# Single swaps in a nanobody modelled against ThiS

The starting design is a 117-residue nanobody (VHH) that meets its target, the thiamine biosynthesis protein ThiS from Pseudomonadota, with its three CDR loops and part of its framework. All structures and outcomes here come from structure prediction, and no binding was measured.

Target sequence: MANVVCAQRLGDVGPLEPATYRGETVRDVLDAAAVDYPRLKNYVLDDQGRVRKHVAIFVGGSMQPRETVLDTVLGDADDLYIMQALSGG

Starting binder sequence: QVQLQESGGGLVQPGGSLRLSCAASGSSFSDYDPGWYRQAPGKQRELVAAILTNGIALYADSVKGRFTISRDNAKNTVYLQMNSLKPEDTAVYYCTAESPYGDDPYWGQGTQVTVSS

Folding the sequences together gives this model.
Amino acid sequence: MANVVCAQRLGDVGPLEPATYRGETVRDVLDAAAVDYPRLKNYVLDDQGRVRKHVAIFVGGSMQPRETVLDTVLGDADDLYIMQALSGG
Amino acid sequence: QVQLQESGGGLVQPGGSLRLSCAASGSSFSDYDPGWYRQAPGKQRELVAAILTNGIALYADSVKGRFTISRDNAKNTVYLQMNSLKPEDTAVYYCTAESPYGDDPYWGQGTQVTVSS
């Protein structure tokens, strides 16, 4: 299980306080969170299922590469943070 | 309205350290998610670090373990401690403040950091 938290600017998109979801990978956890937060996946992913360039995703406080983050394996104590990246990322 | 002023940049040798400061005026930082971005010549501006209002610090992978973001609400100031500096850290560093209200972010004018032998 992993916690999902969004930065304050994303308050209409995803959880602002830690919300716990089951999943083996970042992709699985996002899919689970999208049940509660139906706008989350459209904000994070483009039409081809790739992480948008203005989205930054952090695992354990470290920003992950957009190209590989969805397949990152999460442990039970891992936190997933999502925020807007203002220039690239 | 928040106005941001960076300081602490300069020239340093590889392996050295610098501490950047970002002082806010006009309003309190306490409602904002402050951050640091950098822009190297010919490159796009990139996120370096952010600190959320709940105190959680987030870092670009390339700086995690070397840089530490912190805030001092009493001084209305955010810091970036940069250790083990590398030539690829050379850039203009910008302080930002992200509003929870959907406003455009505030930016400082930038401070140059140069890491060179």

Residues are numbered sequentially along each chain, not by an antibody scheme. The binder's CDR2 lies across the target's strand residues Phe58, Tyr81 and Met83, and pairs with the backbone of target Gly61 and Met63. On one side, binder Asp33 and Thr53 hydrogen-bond to target Gln8. Elsewhere, binder Tyr37, Glu98, Pro105 and Trp107 surround target Leu86.

Each trial makes one swap in the template, the best design so far, and is compared with it.

## 1. Asp33Tyr

Asp33Tyr is predicted to impair binding severely. In the template, this CDR1 aspartate touches target Gln8 and hydrogen-bonds to it. With tyrosine the model cannot place the binder reliably, so the cause is uncertain: the swap both removes a charge and adds a bulky ring.

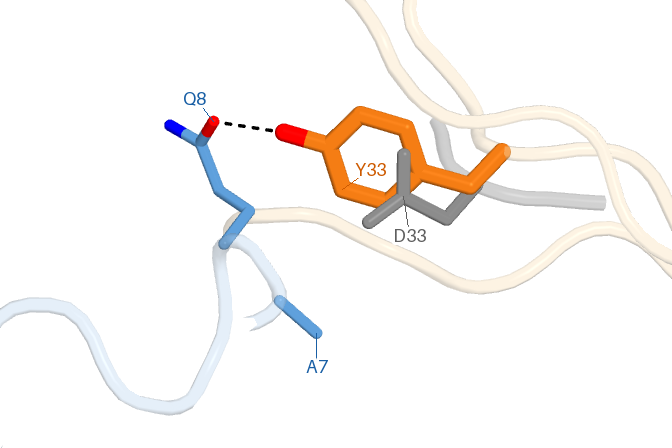
Asp33Tyr beside target Ala7 and Gln8, with the old side chain in gray, the new one in orange and target residues in blue. Dashes in these pictures mark polar contacts in a single prediction; only those that persist from model to model count as bonds in the text.

## 2. Ala57Leu

With Ala57Leu, computed binding goes down sharply. The CDR2 alanine only grazes target Gly61, and the leucine variant has no dependable docked structure. So marginal a contact does not explain the loss, though a larger side chain might disturb the shape of CDR2.

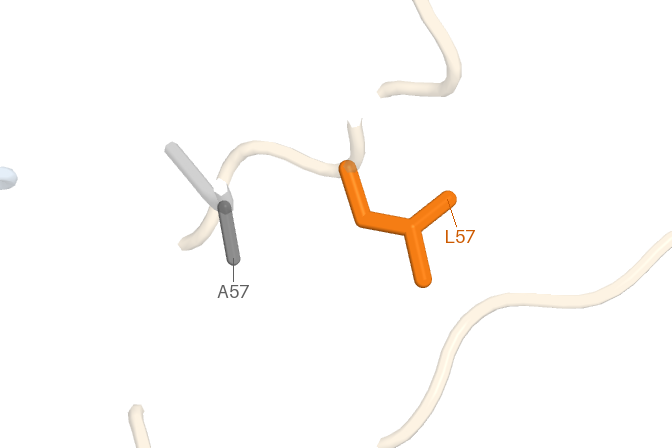
Ala57Leu, with no target residue near enough to be drawn.

## 3. Leu58His

The Leu58His variant is far less likely to bind, by the model. Binder Leu58, in CDR2, rests against the rings of target Phe58 and Tyr81. Histidine leaves the binder's position unresolved, plausibly because a flat, polar side chain fits this hydrophobic patch poorly.

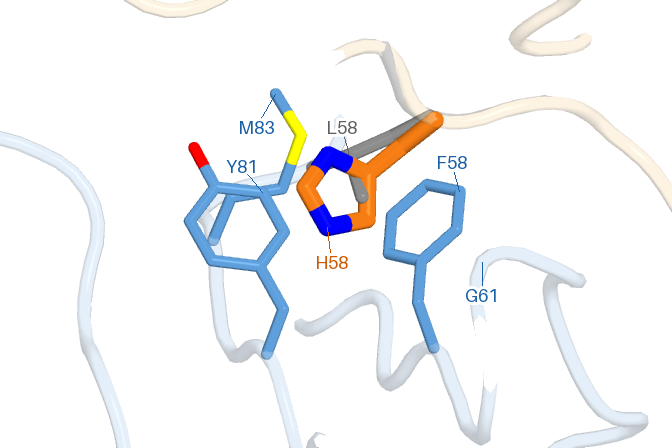
Leu58His with target Phe58, Gly61, Tyr81 and Met83.

## 4. Tyr59Thr

Tyr59Thr is predicted to diminish binding. This CDR2 position keeps its backbone hydrogen bonds to target Gly61 and Met63, but its neighbours shift. Binder Asp61 loses its hydrogen bond to target Ser62, while binder Lys64 gains one there and lets go of target Gly60 and Gly61. The aromatic ring may help organise this edge of the interface.

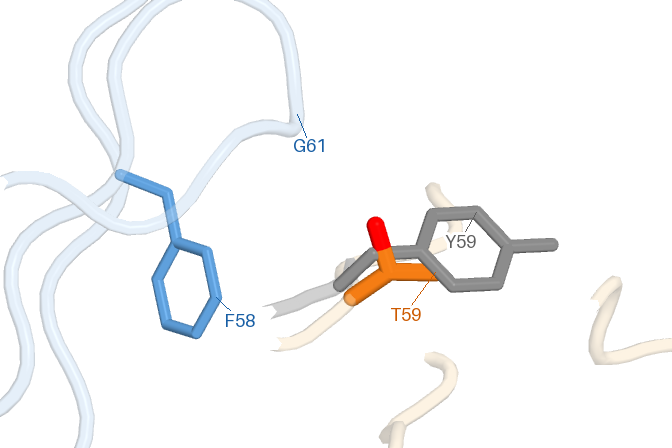
Tyr59Thr with target Phe58 and Gly61.

## 5. Asp33Ser

Computed binding falls steeply with Asp33Ser. The aspartate's hydrogen bond to target Gln8 has no clear successor, since the predicted complex is unreliable. Serine is small, so excess bulk cannot be the only problem at this position, and a short, neutral hydroxyl seems a poor substitute for the carboxylate.

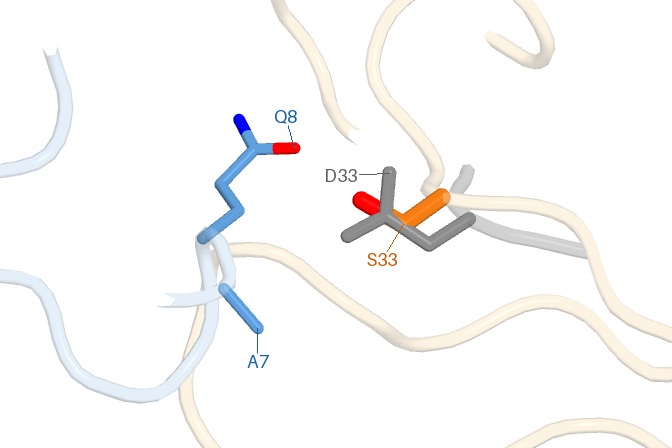
Asp33Ser with target Ala7 and Gln8.

## 6. Leu52Phe

Leu52Phe leaves predicted binding essentially unchanged. The CDR2 leucine touches target Ala7, whereas phenylalanine also reaches target Val5, Cys6, Tyr81 and Met83. This largely hydrophobic surface evidently has room for a ring, but the wider contact brings no computed advantage. The template keeps leucine.

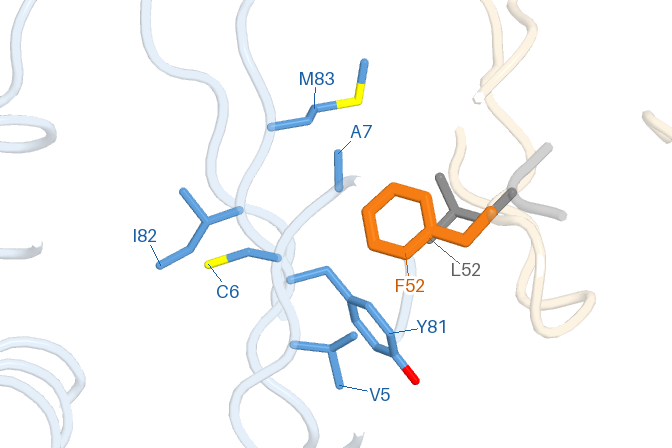
Leu52Phe among target Val5, Cys6, Ala7, Tyr81, Ile82 and Met83.

## 7. Leu52Val

Leu52Val is predicted to impair binding. The model settles on no trustworthy arrangement for this variant. Valine is hydrophobic but shorter than leucine, and may fail to span the distance to target Ala7.

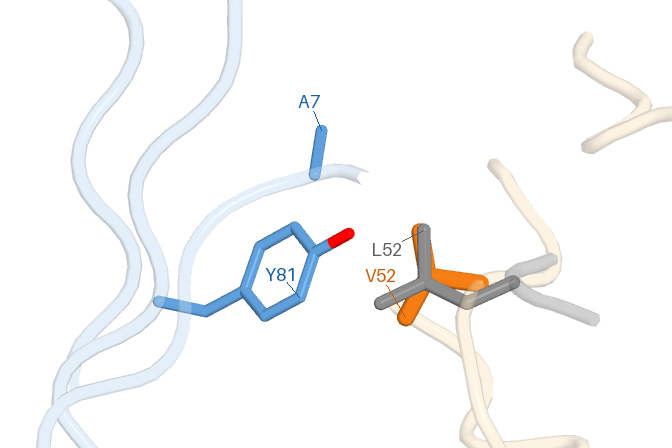
Leu52Val with target Ala7 and Tyr81.

## 8. Asp33Asn

Asp33Asn makes the design less likely to bind, by the model. The complex is too uncertain to show whether the hydrogen bond to target Gln8 survives. Asparagine nearly matches aspartate in shape, which suggests that the carboxylate's charge, or its strength as a hydrogen-bond acceptor, matters.

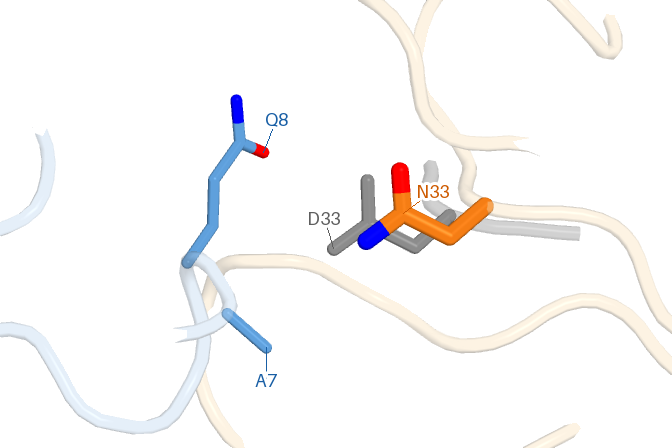
Asp33Asn with target Ala7 and Gln8.

## 9. Asp33Ile

For Asp33Ile, computed binding goes down by a wide margin. No reliable binding mode emerges. Isoleucine's side chain cannot hydrogen-bond to target Gln8 as aspartate's does, and hydrophobic surface apparently offers no compensation here.

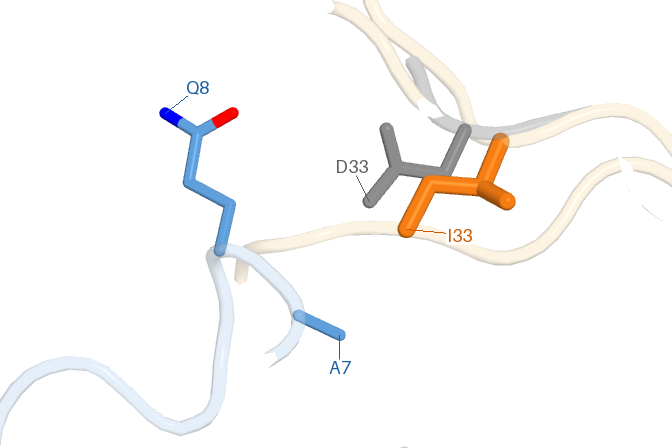
Asp33Ile with target Ala7 and Gln8.

## 10. Asp33Gly

Asp33Gly is predicted to diminish binding, and the binder's placement is again doubtful. Glycine removes the side chain that meets target Gln8 and may loosen CDR1. The loss is milder than with serine, isoleucine or tyrosine, a difference the contacts do not explain.

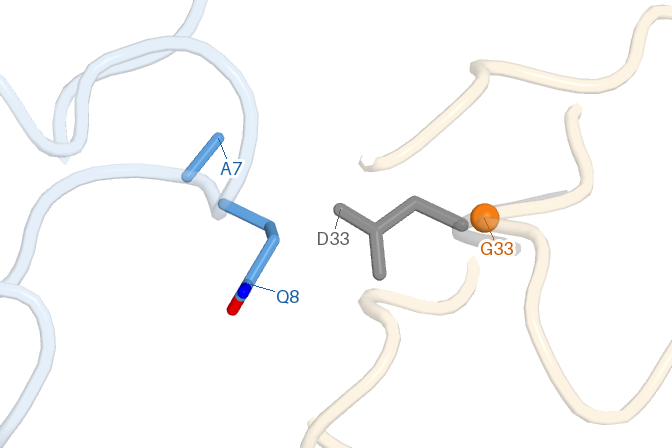
Asp33Gly with target Ala7 and Gln8.

## 11. Tyr59Trp

Tyr59Trp is predicted to boost binding. Tryptophan retains the backbone hydrogen bonds to target Gly61 and Met63 and adds close contact with target Gly61 and Ser62. Binder Lys64 meanwhile loses its contacts with the target's Gly60–Ser62 stretch. Glycine leaves the backbone exposed, and a broad, flat indole probably covers it well enough to outweigh that loss. Trp59 joins the template.

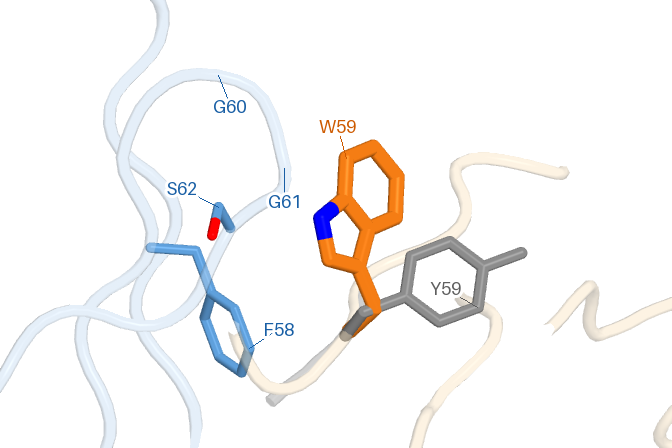
Tyr59Trp with target Phe58, Gly60, Gly61 and Ser62.

## 12. Leu52Val

On the Trp59 template, Leu52Val lowers computed binding. This time the contacts can be read: valine touches target Tyr81 in place of Ala7. Binder Asp33 loses its hold on target Gln8, including a hydrogen bond that in this template goes to the Gln8 backbone. Binder Tyr37 also loses its hydrogen bond to the backbone of target Leu86. A new salt bridge from binder Asp104 to target Arg9 does not make up the difference. The shorter side chain seems to alter how the whole binder sits.

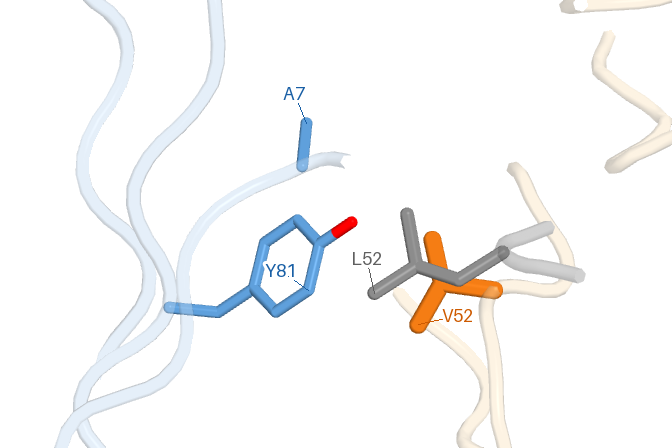
Leu52Val in the Trp59 template, with target Ala7 and Tyr81.

## 13. Asp33Glu

With Asp33Glu, computed binding goes up. Glutamate keeps the contact with target Gln8 and the hydrogen bond to its backbone, and also reaches target Ala7. Binder Leu47 gains contact with target Met83, and binder Glu98 gains a backbone hydrogen bond with Gln8, while binder Pro100 loses touch with Gln8. Unlike the other replacements at position 33, glutamate preserves the carboxylate, and its extra methylene probably lets it sit better against this loop. Glu33 is carried forward.

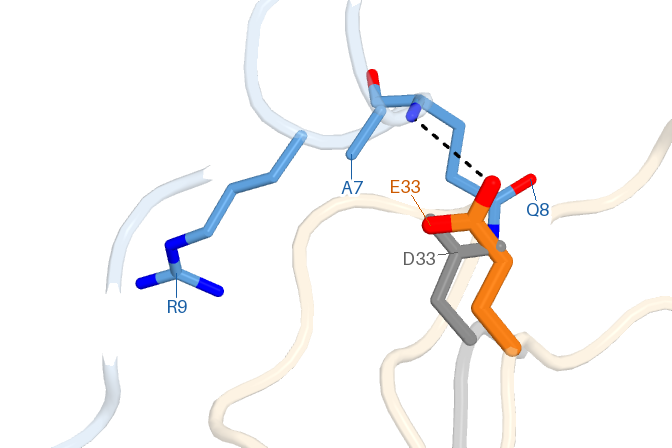
Asp33Glu with target Ala7, Gln8 and Arg9.

## 14. Ile56Val

Ile56Val makes no appreciable difference to computed binding. Both side chains lie against target Tyr81 from CDR2, so isoleucine's extra methyl group appears dispensable. The template retains isoleucine.

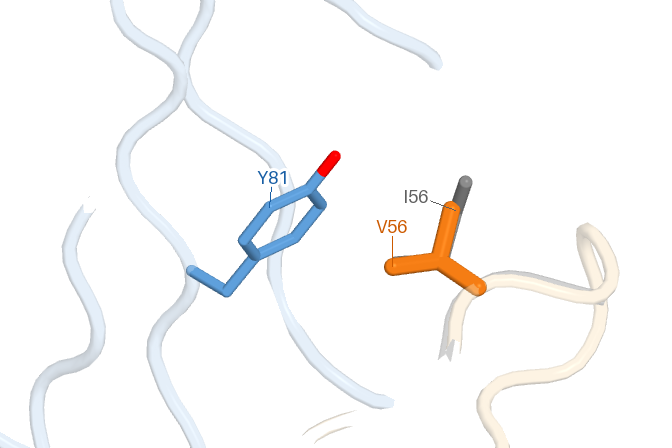
Ile56Val next to target Tyr81.

## 15. Leu58Ile

Leu58Ile is predicted to diminish binding greatly. In the current template, binder Leu58 contacts target Phe58, Gly61 and Tyr81, whereas the isoleucine variant cannot be docked with confidence. The two side chains have the same size and similar hydrophobicity, but isoleucine branches closer to the backbone. Together with the histidine result, this suggests that the site selects for leucine's shape.

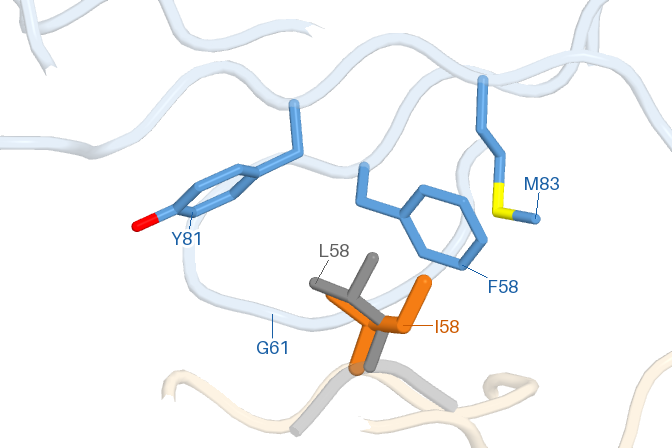
Leu58Ile with target Phe58, Gly61, Tyr81 and Met83.

## 16. Thr53His

Thr53His is predicted to improve binding. In the current template, this CDR2 threonine touches only target Gln8. Histidine contacts target Ala7, Gln8 and Leu16 and hydrogen-bonds to the Leu16 backbone, although the backbone hydrogen bond between binder Glu98 and Gln8 disappears. A longer side chain with both a flat face and polar nitrogens seems suited to this mix of nonpolar groups and exposed backbone. His53 enters the template.

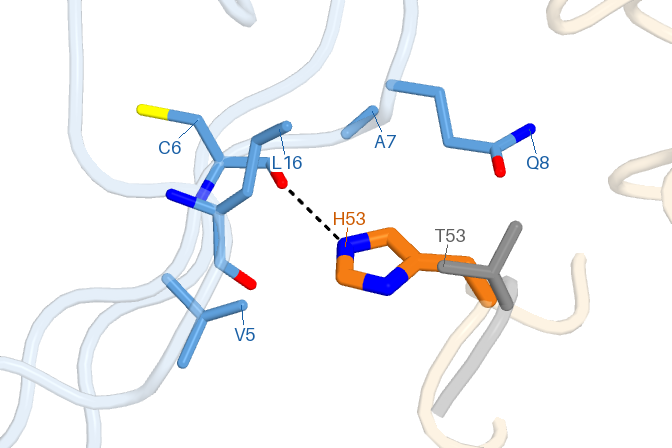
Thr53His with target Val5, Cys6, Ala7, Gln8 and Leu16.

## 17. Leu52Ser

By the model, the Leu52Ser variant is less likely to bind. Leucine now touches both target Ala7 and Tyr81, and serine keeps only Tyr81. Nearby, binder Ala50 parts from target Met83, and binder Ile56 from Tyr81. As with valine, a short side chain loses Ala7, and the neighbouring losses suggest that position 52 helps seat CDR2.

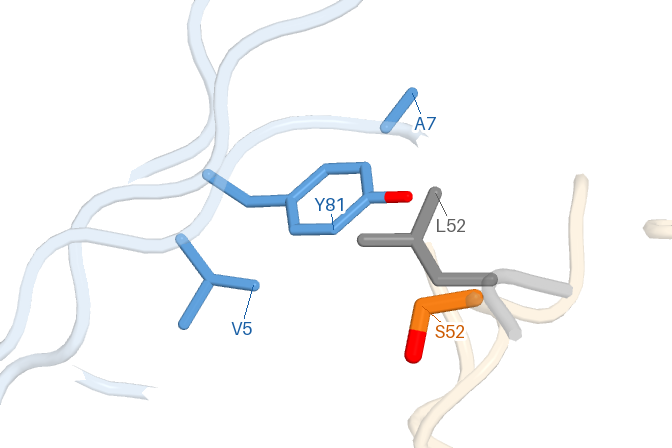
Leu52Ser with target Val5, Ala7 and Tyr81.

## 18. Ile56Trp

Ile56Trp sends computed binding far down. Tryptophan stays on target Tyr81 and extends to target Pro18 and Asp79, but binder Ala50 loses target Met83 and binder Leu58 loses target Gly61. The large ring may lever CDR2 out of position, adding contacts at the rim at the expense of more central ones.

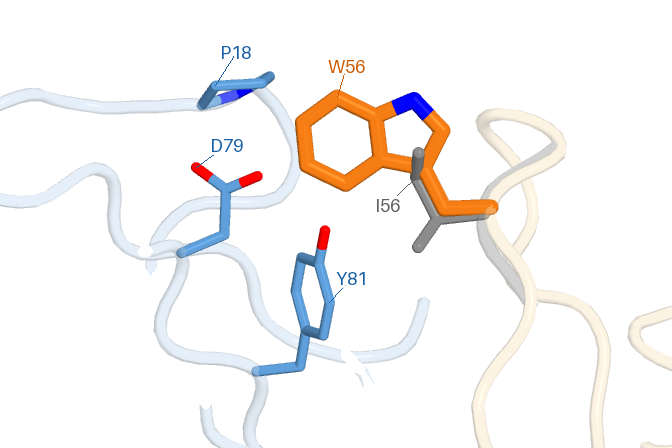
Ile56Trp with target Pro18, Asp79 and Tyr81.

## 19. Trp59Leu

Trp59Leu is predicted to impair binding. The backbone hydrogen bonds to target Gly61 and Met63 persist, but leucine lacks tryptophan's close contact with Gly61 and Ser62. Binder Lys64 returns to Ser62 without restoring the computed binding. As the threonine result also suggests, a broad aromatic face seems to matter here. Trp59 stays.

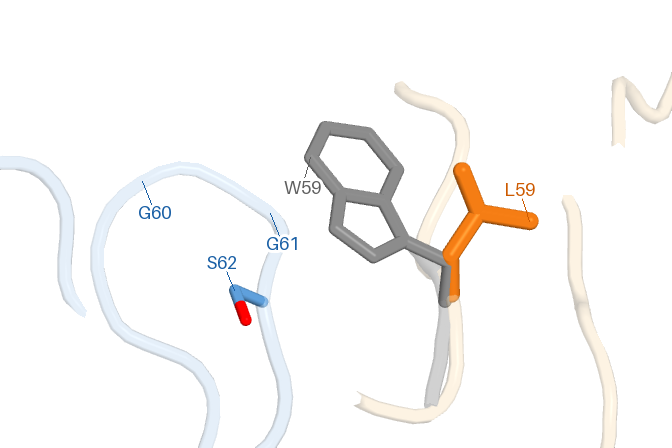
Trp59Leu with target Gly60, Gly61 and Ser62.

## The resulting design

The best design combines Asp33Glu + Thr53His + Tyr59Trp. It is far more likely to bind than the starting design, by the model, and its interface is predicted with confidence.

Final binder sequence: QVQLQESGGGLVQPGGSLRLSCAASGSSFSDYEPGWYRQAPGKQRELVAAILHNGIALWADSVKGRFTISRDNAKNTVYLQMNSLKPEDTAVYYCTAESPYGDDPYWGQGTQVTVSS

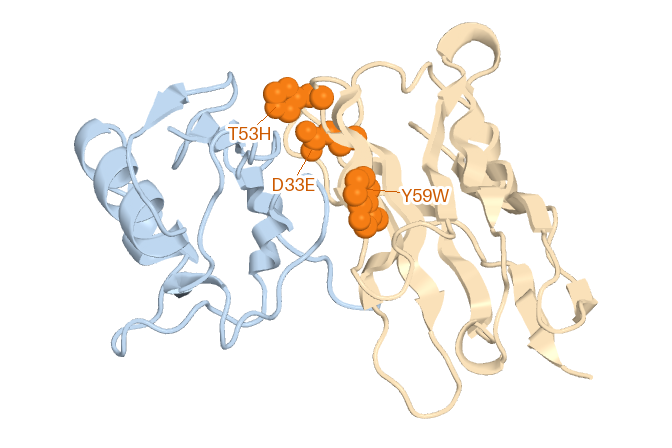
The final complex, with the target in pale blue, the binder in pale orange and the side chains that differ from the start as orange spheres.

## What the predictions favor against ThiS

At the target's Ala7–Gln8 loop, the predictions favor an acidic side chain at binder position 33, with glutamate ahead of aspartate. Histidine is preferred to threonine at binder position 53, where it reaches target Leu16.

Over the hydrophobic surface of target Phe58, Tyr81 and Met83, fit counts for more than the extent of contact. Binder position 58 favors leucine, position 52 needs a long hydrophobic side chain such as leucine or phenylalanine, and position 56 takes a compact one such as isoleucine or valine.

Along target Gly61–Met63, binder position 59 supplies backbone pairing and does best with tryptophan. Binder Tyr37, Thr96, Glu98, Pro105 and Trp107 enclose target Leu86 in the final model, and Glu98 forms a salt bridge with target Arg9, but these positions were not varied.

In the binder, the predictions argue against uncharged residues at 33, short side chains at 52, a bulky ring at 56, leucine in place of alanine at 57, histidine or isoleucine at 58, and smaller, non-aromatic residues at 59.